Scientist: The target is an alpha/beta hydrolase family protein from Exiguobacterium, possibly just one domain of it. The site combines a helix, neighboring strands and the C-terminal tail, and the binder is a nanobody.

The target sequence: MMAIGVSMGGFIAHGIMARQPIKALVAINGGGAYLEAERQFRVRDGRPAIKQEDVPWKLDPISVMDERPRLLLHGDADDIIPLSIQQFYHGTAVQAGMAQTTVLDVFPGVNHTVTDAMVKQLIAWLKHVKLQGATDGLHTFSSQ

The starting nanobody: EVQLVESGGGLVQAGGSLRLSCVASGIILSLTVMAWYRQPPGNERDWVATIVADLTFYADSVKGRFTVSRDNAKNTLYLQMNSLEPEDTATYYCWDLIREIWGQGTLVTVSS

A model of the two together, with the target as the first chain:
């Protein structure tokens, strides 16, 4: 089984990857660094910094790094879910030695939308992962 | 304007077959990620199948019984459902991941 999600569905897909033995992940305009995302959202919105005791999730996906394939697609002009959230996750994966299996593709000038270029990259990556023996089973997750 | 319209639902005996259709307008189905979901009465929507390009994926509960396909000339998504069971009773929706658009749904009732 693989997980794919867009926006909030991308956060959900990251969460599933961290908690379950799914084979691969695609997150588009989402994020896998829950604490970093909340920190950035609160700064942007002028809210008080989050305290550890206020954290509503049991597991931050960024704490779970392994060799399972992850494709992260993000526009650099996204003003809803900042690219820096997925960059933070990807940077942590690289430092953990997972650079070959956790891939971030950045799309210049793209806002909070999914473009044809992103879909073409997703298709190419799926064919690559499928040829390397990835499982059949792809959940799609709604942002709702 | 993007629209997705499901059809082909109905009442069928257990062990029977149905083919659902999802006709799309305003989008090109071969250039997006399409899925079938189902909502059993009184329950949440459950993922059934996904198609992207020439790749297809299925929930474990429907593998070997259901087949998703696309006719690009008609811009129509299909779900062929075989060996139907009462547990397959649900409203079936087609869904575009990219645009987050649902069809209105088509009801499938499988009687024992």
């Amino acid at each position: 089984m693989m997980a794919i999600g867009v926006s909030m569905g991308g956060f959900i897909a990251h969460g599933i990857m961290a908690r379950q033995p799914i084979k691969a992940l695609v997150a588009i305009n989402g994020g896998g660094a829950y604490l970093e995302a909340e920190r950035q959202f609160r700064v942007r919105d002028g809210r008080p910094a989050i305290k550890q005791e206020d954290v509503p999730w049991k597991l931050d996906p960024i704490s779970v790094m392994d060799e399972r394939p992850r494709l992260l697609l993000h526009g650099d002009a996204d003003d809803i879910i900042p690219l820096s959230i997925q960059q933070f996750y990807h940077g942590t994966a690289v430092q953990a030695g997972m650079a070959q299996t956790t891939v971030l593709d950045v799309f210049p000038g793209v806002n909070h939308t999914v473009t044809d270029a992103m879909v073409k990259q997703l298709i190419a990556w799926l064919k690559h992962v499928k040829l390397q023996g990835a499982t059949d089973g792809l959940h799609t997750f709604s942002s709702q | 304007e993007v629209q997705l319209v499901e059809s082909g639902g109905g009442l069928v005996q257990a062990g029977g077959s149905l083919r659902l259709s999802c006709v799309a307008s305003g989008i090109i189905l071969s250039l997006t990620v399409m899925a079938w979901y189902r909502q059993p009465p009184g329950n949440e929507r459950d993922w059934v199948a996904t198609i992207v390009a020439d790749l297809t994926f299925y929930a474990d509960s429907v593998k070997g019984r259901f087949t998703v396909s696309r006719d690009n000339a008609k811009n129509t998504l299909y779900l062929q459902m075989n060996s139907l069971e009462p547990e397959d009773t649900a409203t079936y929706y087609c869904w575009d991941l990219i645009r987050e658009i649902w069809g209105q749904g088509t009801l499938v009732t499988v009687s024992s």

How do they meet?

Colleague: All structures and binding outcomes here are computed predictions, not measurements. Numbering runs sequentially along each chain, without an antibody scheme. The binder's CDR2 lies against target helix residues I123, L126 and K127 and strand residue L138. CDR3 reaches target I4, V6, V114, V119 and the tail, while framework residues Y37, W47 and K63 meet the target between D136 and T140.

Scientist: Each step mutates the best design so far, the incumbent. What happens with L97Y and I98L in CDR3?

Colleague: Binder L97 rests on target I4 and V6, and I98 on V114 and V119. The pair comes out behind in the prediction. The variant has no reliable placement, so the cause is unclear.

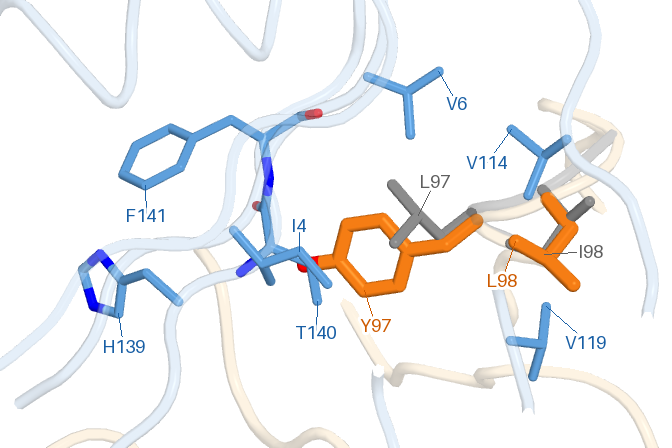
L97Y and I98L overlaid on the incumbent's pose near target I4, V6, V114 and V119, with old side chains gray, new ones orange and target residues blue. These views use one predicted model apiece and draw its polar contacts as dashes; only those that persist from model to model count as bonds in the text.

Scientist: What about A35V in CDR1 with F57L in CDR2?

Colleague: A35 grazes target T140, and F57 covers target G137 and L138. This is a predicted loss, with no dependable pose. Leucine may cover that stretch less well than a flat ring, though valine could also be responsible.

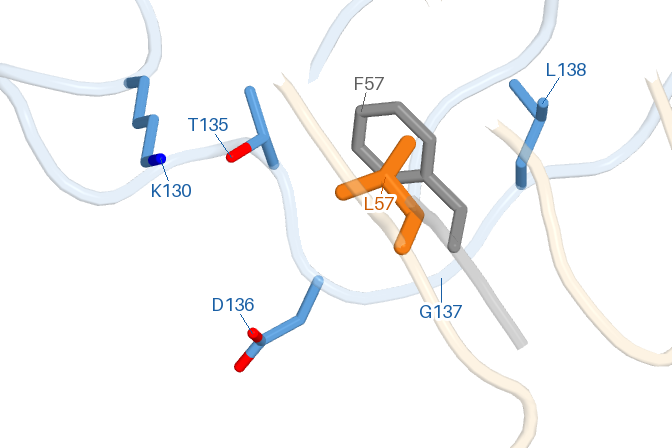
F57L beside target G137 and L138.

Scientist: And L31K, D54F and L97F, one in each CDR?

Colleague: L31 and D54 only brush target V119 and K127, respectively, while L97 sits on I4 and V6. The calculation disfavors the combination. Its geometry is uncertain, and no single mutation can be blamed.

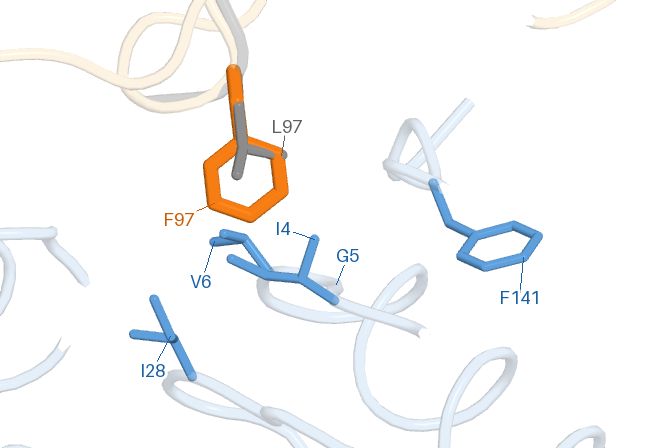
L97F overlaid on the incumbent's pose near target I4, V6 and F141.

Scientist: How does F57M fare alone?

Colleague: Replacing the ring over target G137 and L138 is predicted to be harmful. The new contacts are unresolved, but methionine, like leucine, is hydrophobic without being aromatic. That suggests the ring's shape matters beside glycine, where the backbone is accessible.

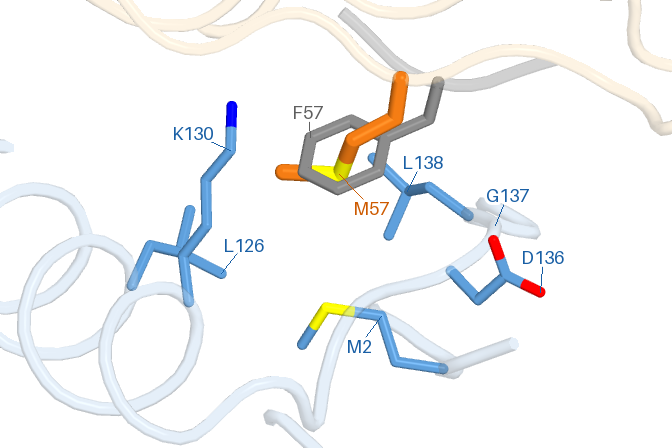
F57M near target G137 and L138.

Scientist: Suppose L55D in CDR2 comes with L97W?

Colleague: L55 leans on target L126 and K127, and L97 on I4 and V6. The variant falls behind in the prediction and lacks a trustworthy pose. Charge beside target L126 could be costly, as could tryptophan's bulk.

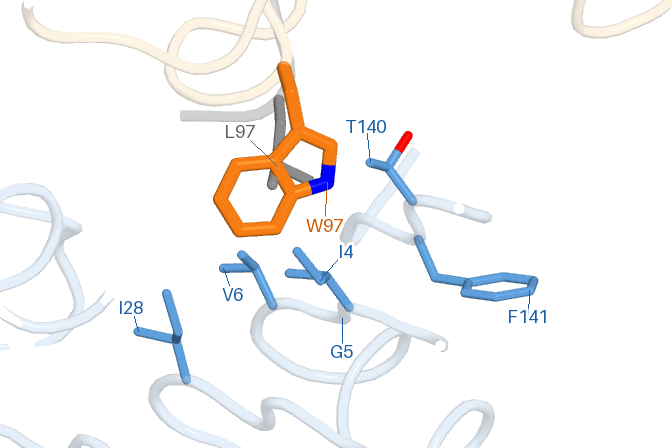
L97W beside target I4, V6 and F141.

Scientist: What do L97P and E100D do in CDR3?

Colleague: L97 touches target I4 and V6, and E100 hydrogen-bonds to target S143. Together they are predicted to be deleterious. No clear arrangement emerges, but proline may distort the loop, and the shorter aspartate may not reach the tail.

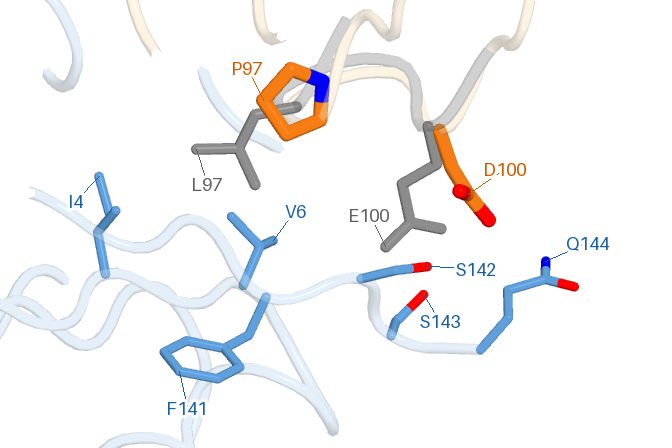
L97P and E100D overlaid on the incumbent's pose near target I4, V6 and S143.

Scientist: How about A53D in CDR2 with L97M?

Colleague: A53 contacts target I123, and L97 contacts I4 and V6. This is a predicted gain, and both mutations enter the incumbent. D53 keeps the I123 contact and adds a salt bridge to target K127, while M97 meets target I4 and T140. Charge pairing or flexible packing could each contribute.

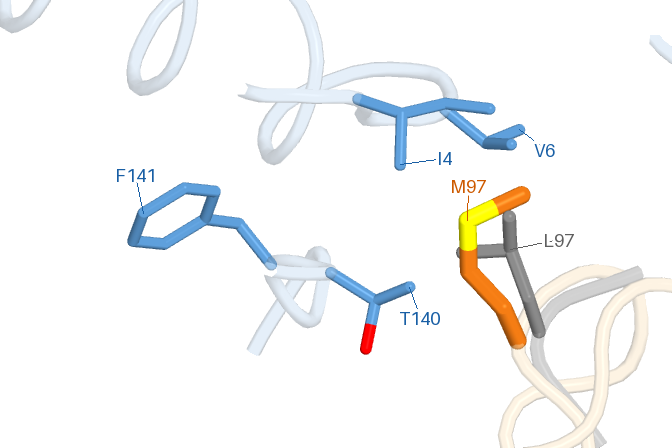
L97M among target I4, V6, T140 and F141.

Scientist: From there, what of V33L, D54F and F57A?

Colleague: V33 in CDR1 skims target L122 and T140, D54 now forms a salt bridge with K127, and F57 covers G137 and L138. The predicted loss is large, and the binder cannot be placed reliably. Removing both a charge pair and the ring at 57 is a plausible cause.

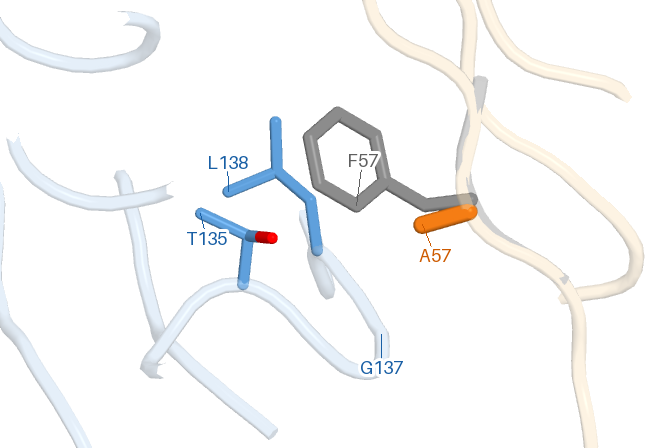
F57A overlaid on the incumbent's pose near target G137 and L138.

Scientist: And T50W with I98M?

Colleague: T50 in CDR2 touches target L138 and hydrogen-bonds to its backbone, while I98 meets target V114. The pair is disfavored by the calculation, with no settled pose. Tryptophan may crowd a spot that suits a small hydroxyl group, although methionine's share is unknown.

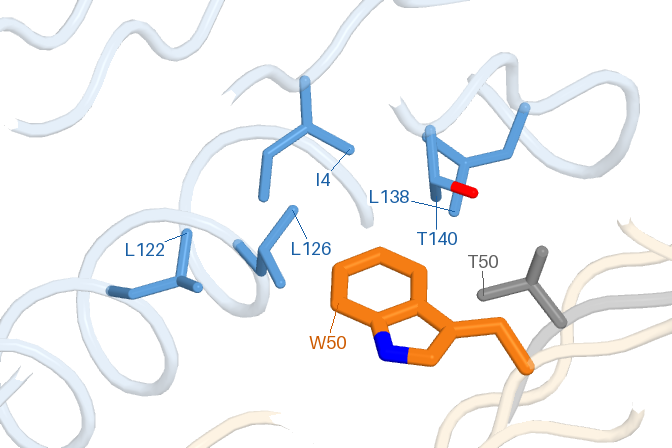
T50W near target L122, L126, L138 and T140.

Scientist: What does L55F do by itself?

Colleague: In this incumbent, L55 lies against target L126, K127 and K130. The mutation is predicted to be harmful. F55 retains L126 and K127 but not K130. Binder T50 also loses its hydrogen bond and D54 its salt bridge, suggesting that the ring shifts CDR2 in this setting.

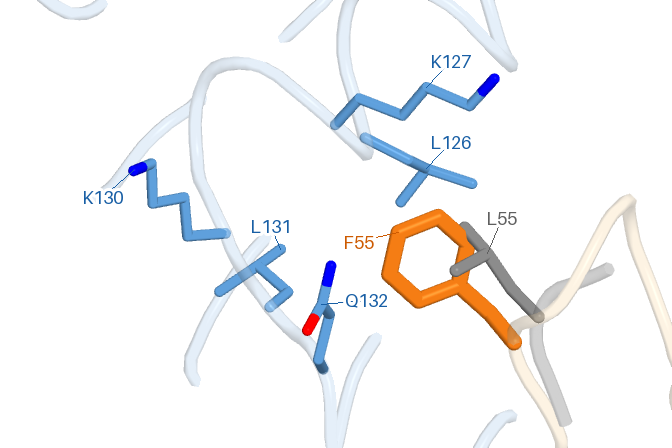
L55F beside target L126, K127 and K130.

Scientist: What follows from A35Q, L55G and I98P?

Colleague: A35 has a marginal contact with target T140, L55 lies along the target helix, and I98 touches V114. This comes out far behind in the prediction. The contacts cannot be assigned, but glycine removes a packing side chain and proline restricts the backbone, either of which might hurt.

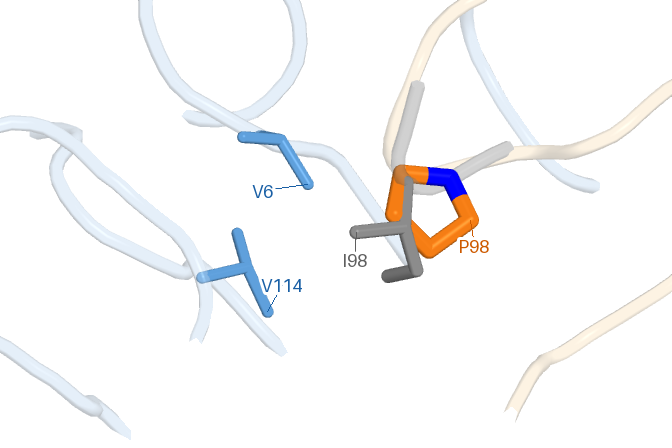
I98P overlaid on the incumbent's pose near target V6 and V114.

Scientist: How do V52I, L55F and M97F fare together?

Colleague: V52 in CDR2 touches target I123, L55 meets L126, K127 and K130, and M97 meets I4 and T140. The set is predicted to be beneficial, and all three are carried forward. I52 contacts target L126, F55 contacts L126 and K127, and F97 spans I4, V6, T140, F141 and S142. Binder F57 gains target M2 and E100 gains S142, while Y37 and T50 lose their hydrogen bonds to the target backbone and W47 leaves H139.

Broader hydrophobic packing may outweigh those losses. Since L55F alone is disfavored, and F97 also appears in a losing combination, the accompanying residues seem to matter.

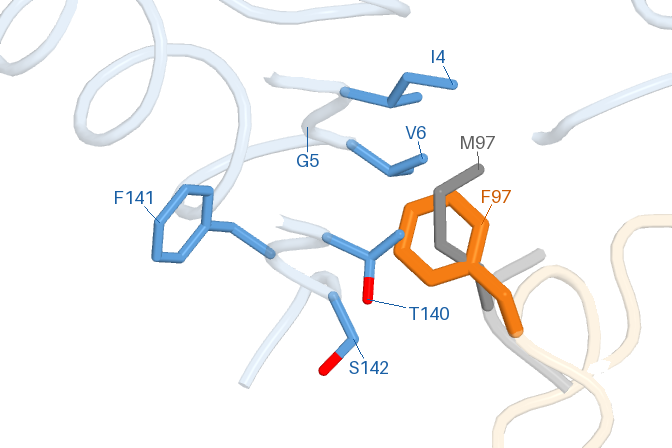
M97F among target I4, V6, T140, F141 and S142.

Scientist: What about L31Y and E100Y on that design?

Colleague: L31 now touches target K120. E100 rests on target S142 and hydrogen-bonds to both the backbone and side chain of S143. The calculation strongly disfavors the pair and leaves its pose uncertain. Losing the carboxylate's hydrogen bonds may be part of the reason.

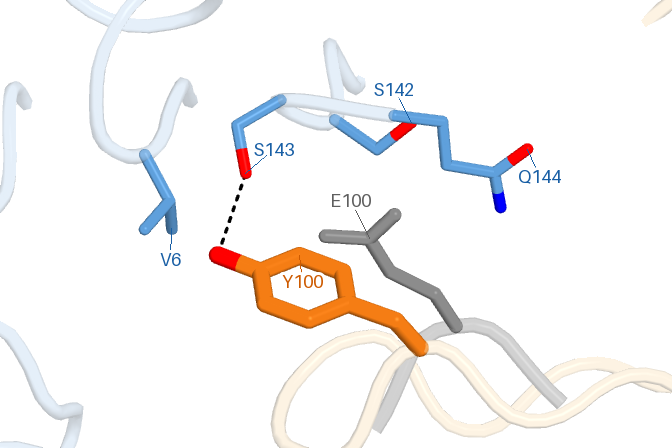
E100Y beside target S142, S143 and Q144.

Scientist: And D53P, Y58G and F97L?

Colleague: D53 contacts target I123, Y58 in CDR2 lightly brushes T135 through G137, and F97 spreads across the target strands. The result is a large predicted loss, without a credible placement. Leucine may cover less surface, while proline and glycine could unsettle CDR2.

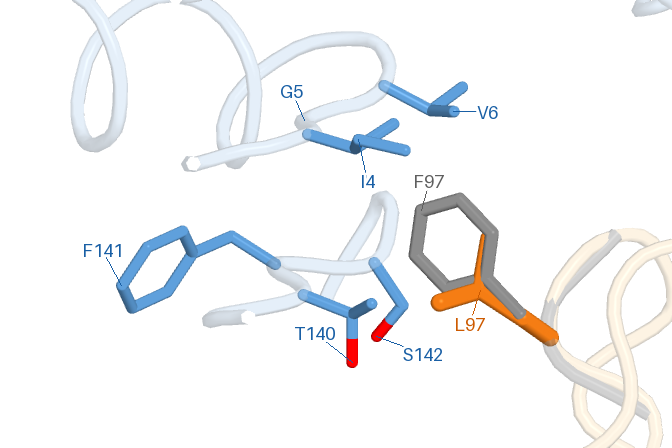
F97L overlaid on the incumbent's pose near target I4, V6 and F141.

Scientist: What happens with I28N in CDR1?

Colleague: Binder I28 has no persistent contact with the target. The variant comes out far ahead in the prediction and becomes the incumbent. N28 has no persistent contact either, though binder L31 gains one with target D116. A polar residue might favor a different CDR1 shape, but the contacts do not explain so large an effect.

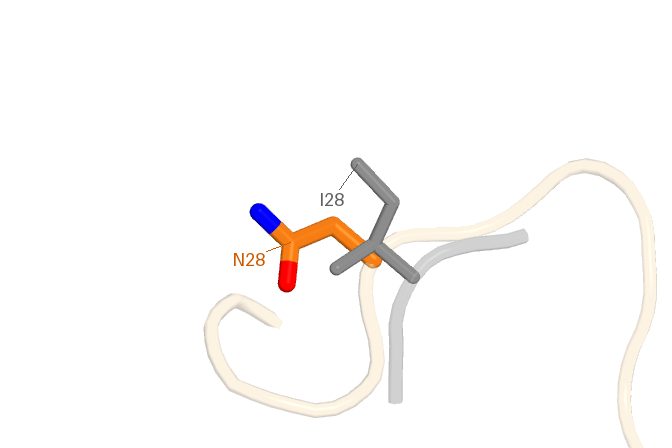
I28N on the binder, with no target residue close enough to be drawn.

Scientist: What does E100Y do alone?

Colleague: E100 still touches target S142 and hydrogen-bonds to S143. The mutation is predicted to be strongly deleterious. Y100 keeps the S142 contact but loses the S143 bonds, and binder F97 picks up target G5. Extra packing apparently cannot replace glutamate's polar hold on the tail.

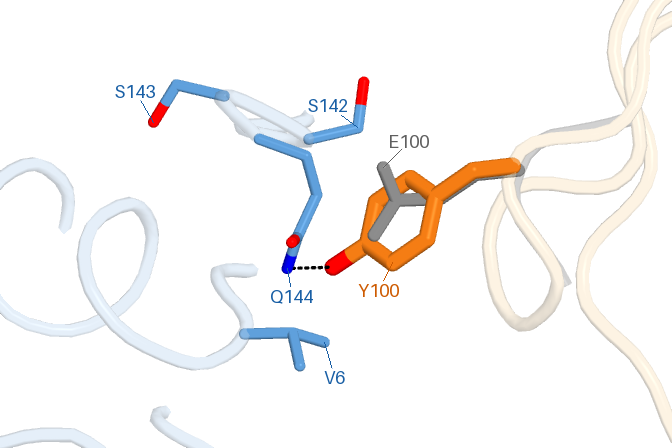
E100Y near target V6, S142 and S143.

Scientist: Which design is best overall?

Colleague: The one carrying I28N, V52I, A53D, L55F and L97F relative to the start. It comes out far ahead of the starting nanobody in the prediction, with a confidently modelled interface.

Its sequence: EVQLVESGGGLVQAGGSLRLSCVASGINLSLTVMAWYRQPPGNERDWVATIIDDFTFYADSVKGRFTVSRDNAKNTLYLQMNSLEPEDTATYYCWDFIREIWGQGTLVTVSS

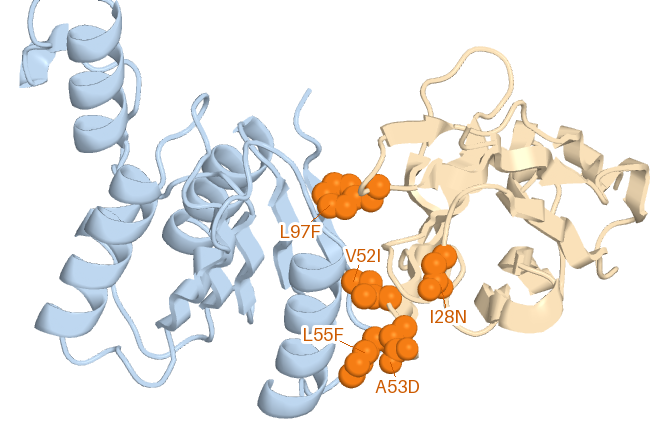
The final complex, with the target pale blue, the binder pale orange and side chains that differ from the start as orange spheres.

Scientist: So what does this target want from a binder?

Colleague: The predictions favor hydrophobic coverage supported by specific polar contacts. In CDR3, that means phenylalanine at 97 across target I4, V6 and T140 through S142, isoleucine at 98 against V114 and V119, and glutamate at 100 bonding to S143.

Along the target helix, they favor hydrophobic residues at binder 52 and 55 against L126, aspartate at 53 pairing with K127, and leucine at 31 against D116 and K120. Target L138 is covered by binder W47, a small T50 and an aromatic F57, with K63 bonding to the backbone of target T135 nearby. Away from the interface, asparagine is favored over isoleucine at binder 28.

Single mutations support N28, F57 and E100 most directly, whereas I52, D53, F55 and F97 are favored only in combinations. The predictions argue against removing the ring at 57, putting tyrosine at 100, or introducing F55 without its partners. More tentatively, they disfavor prolines in the contact loops, bulk at 50, and aspartate or glycine at 55.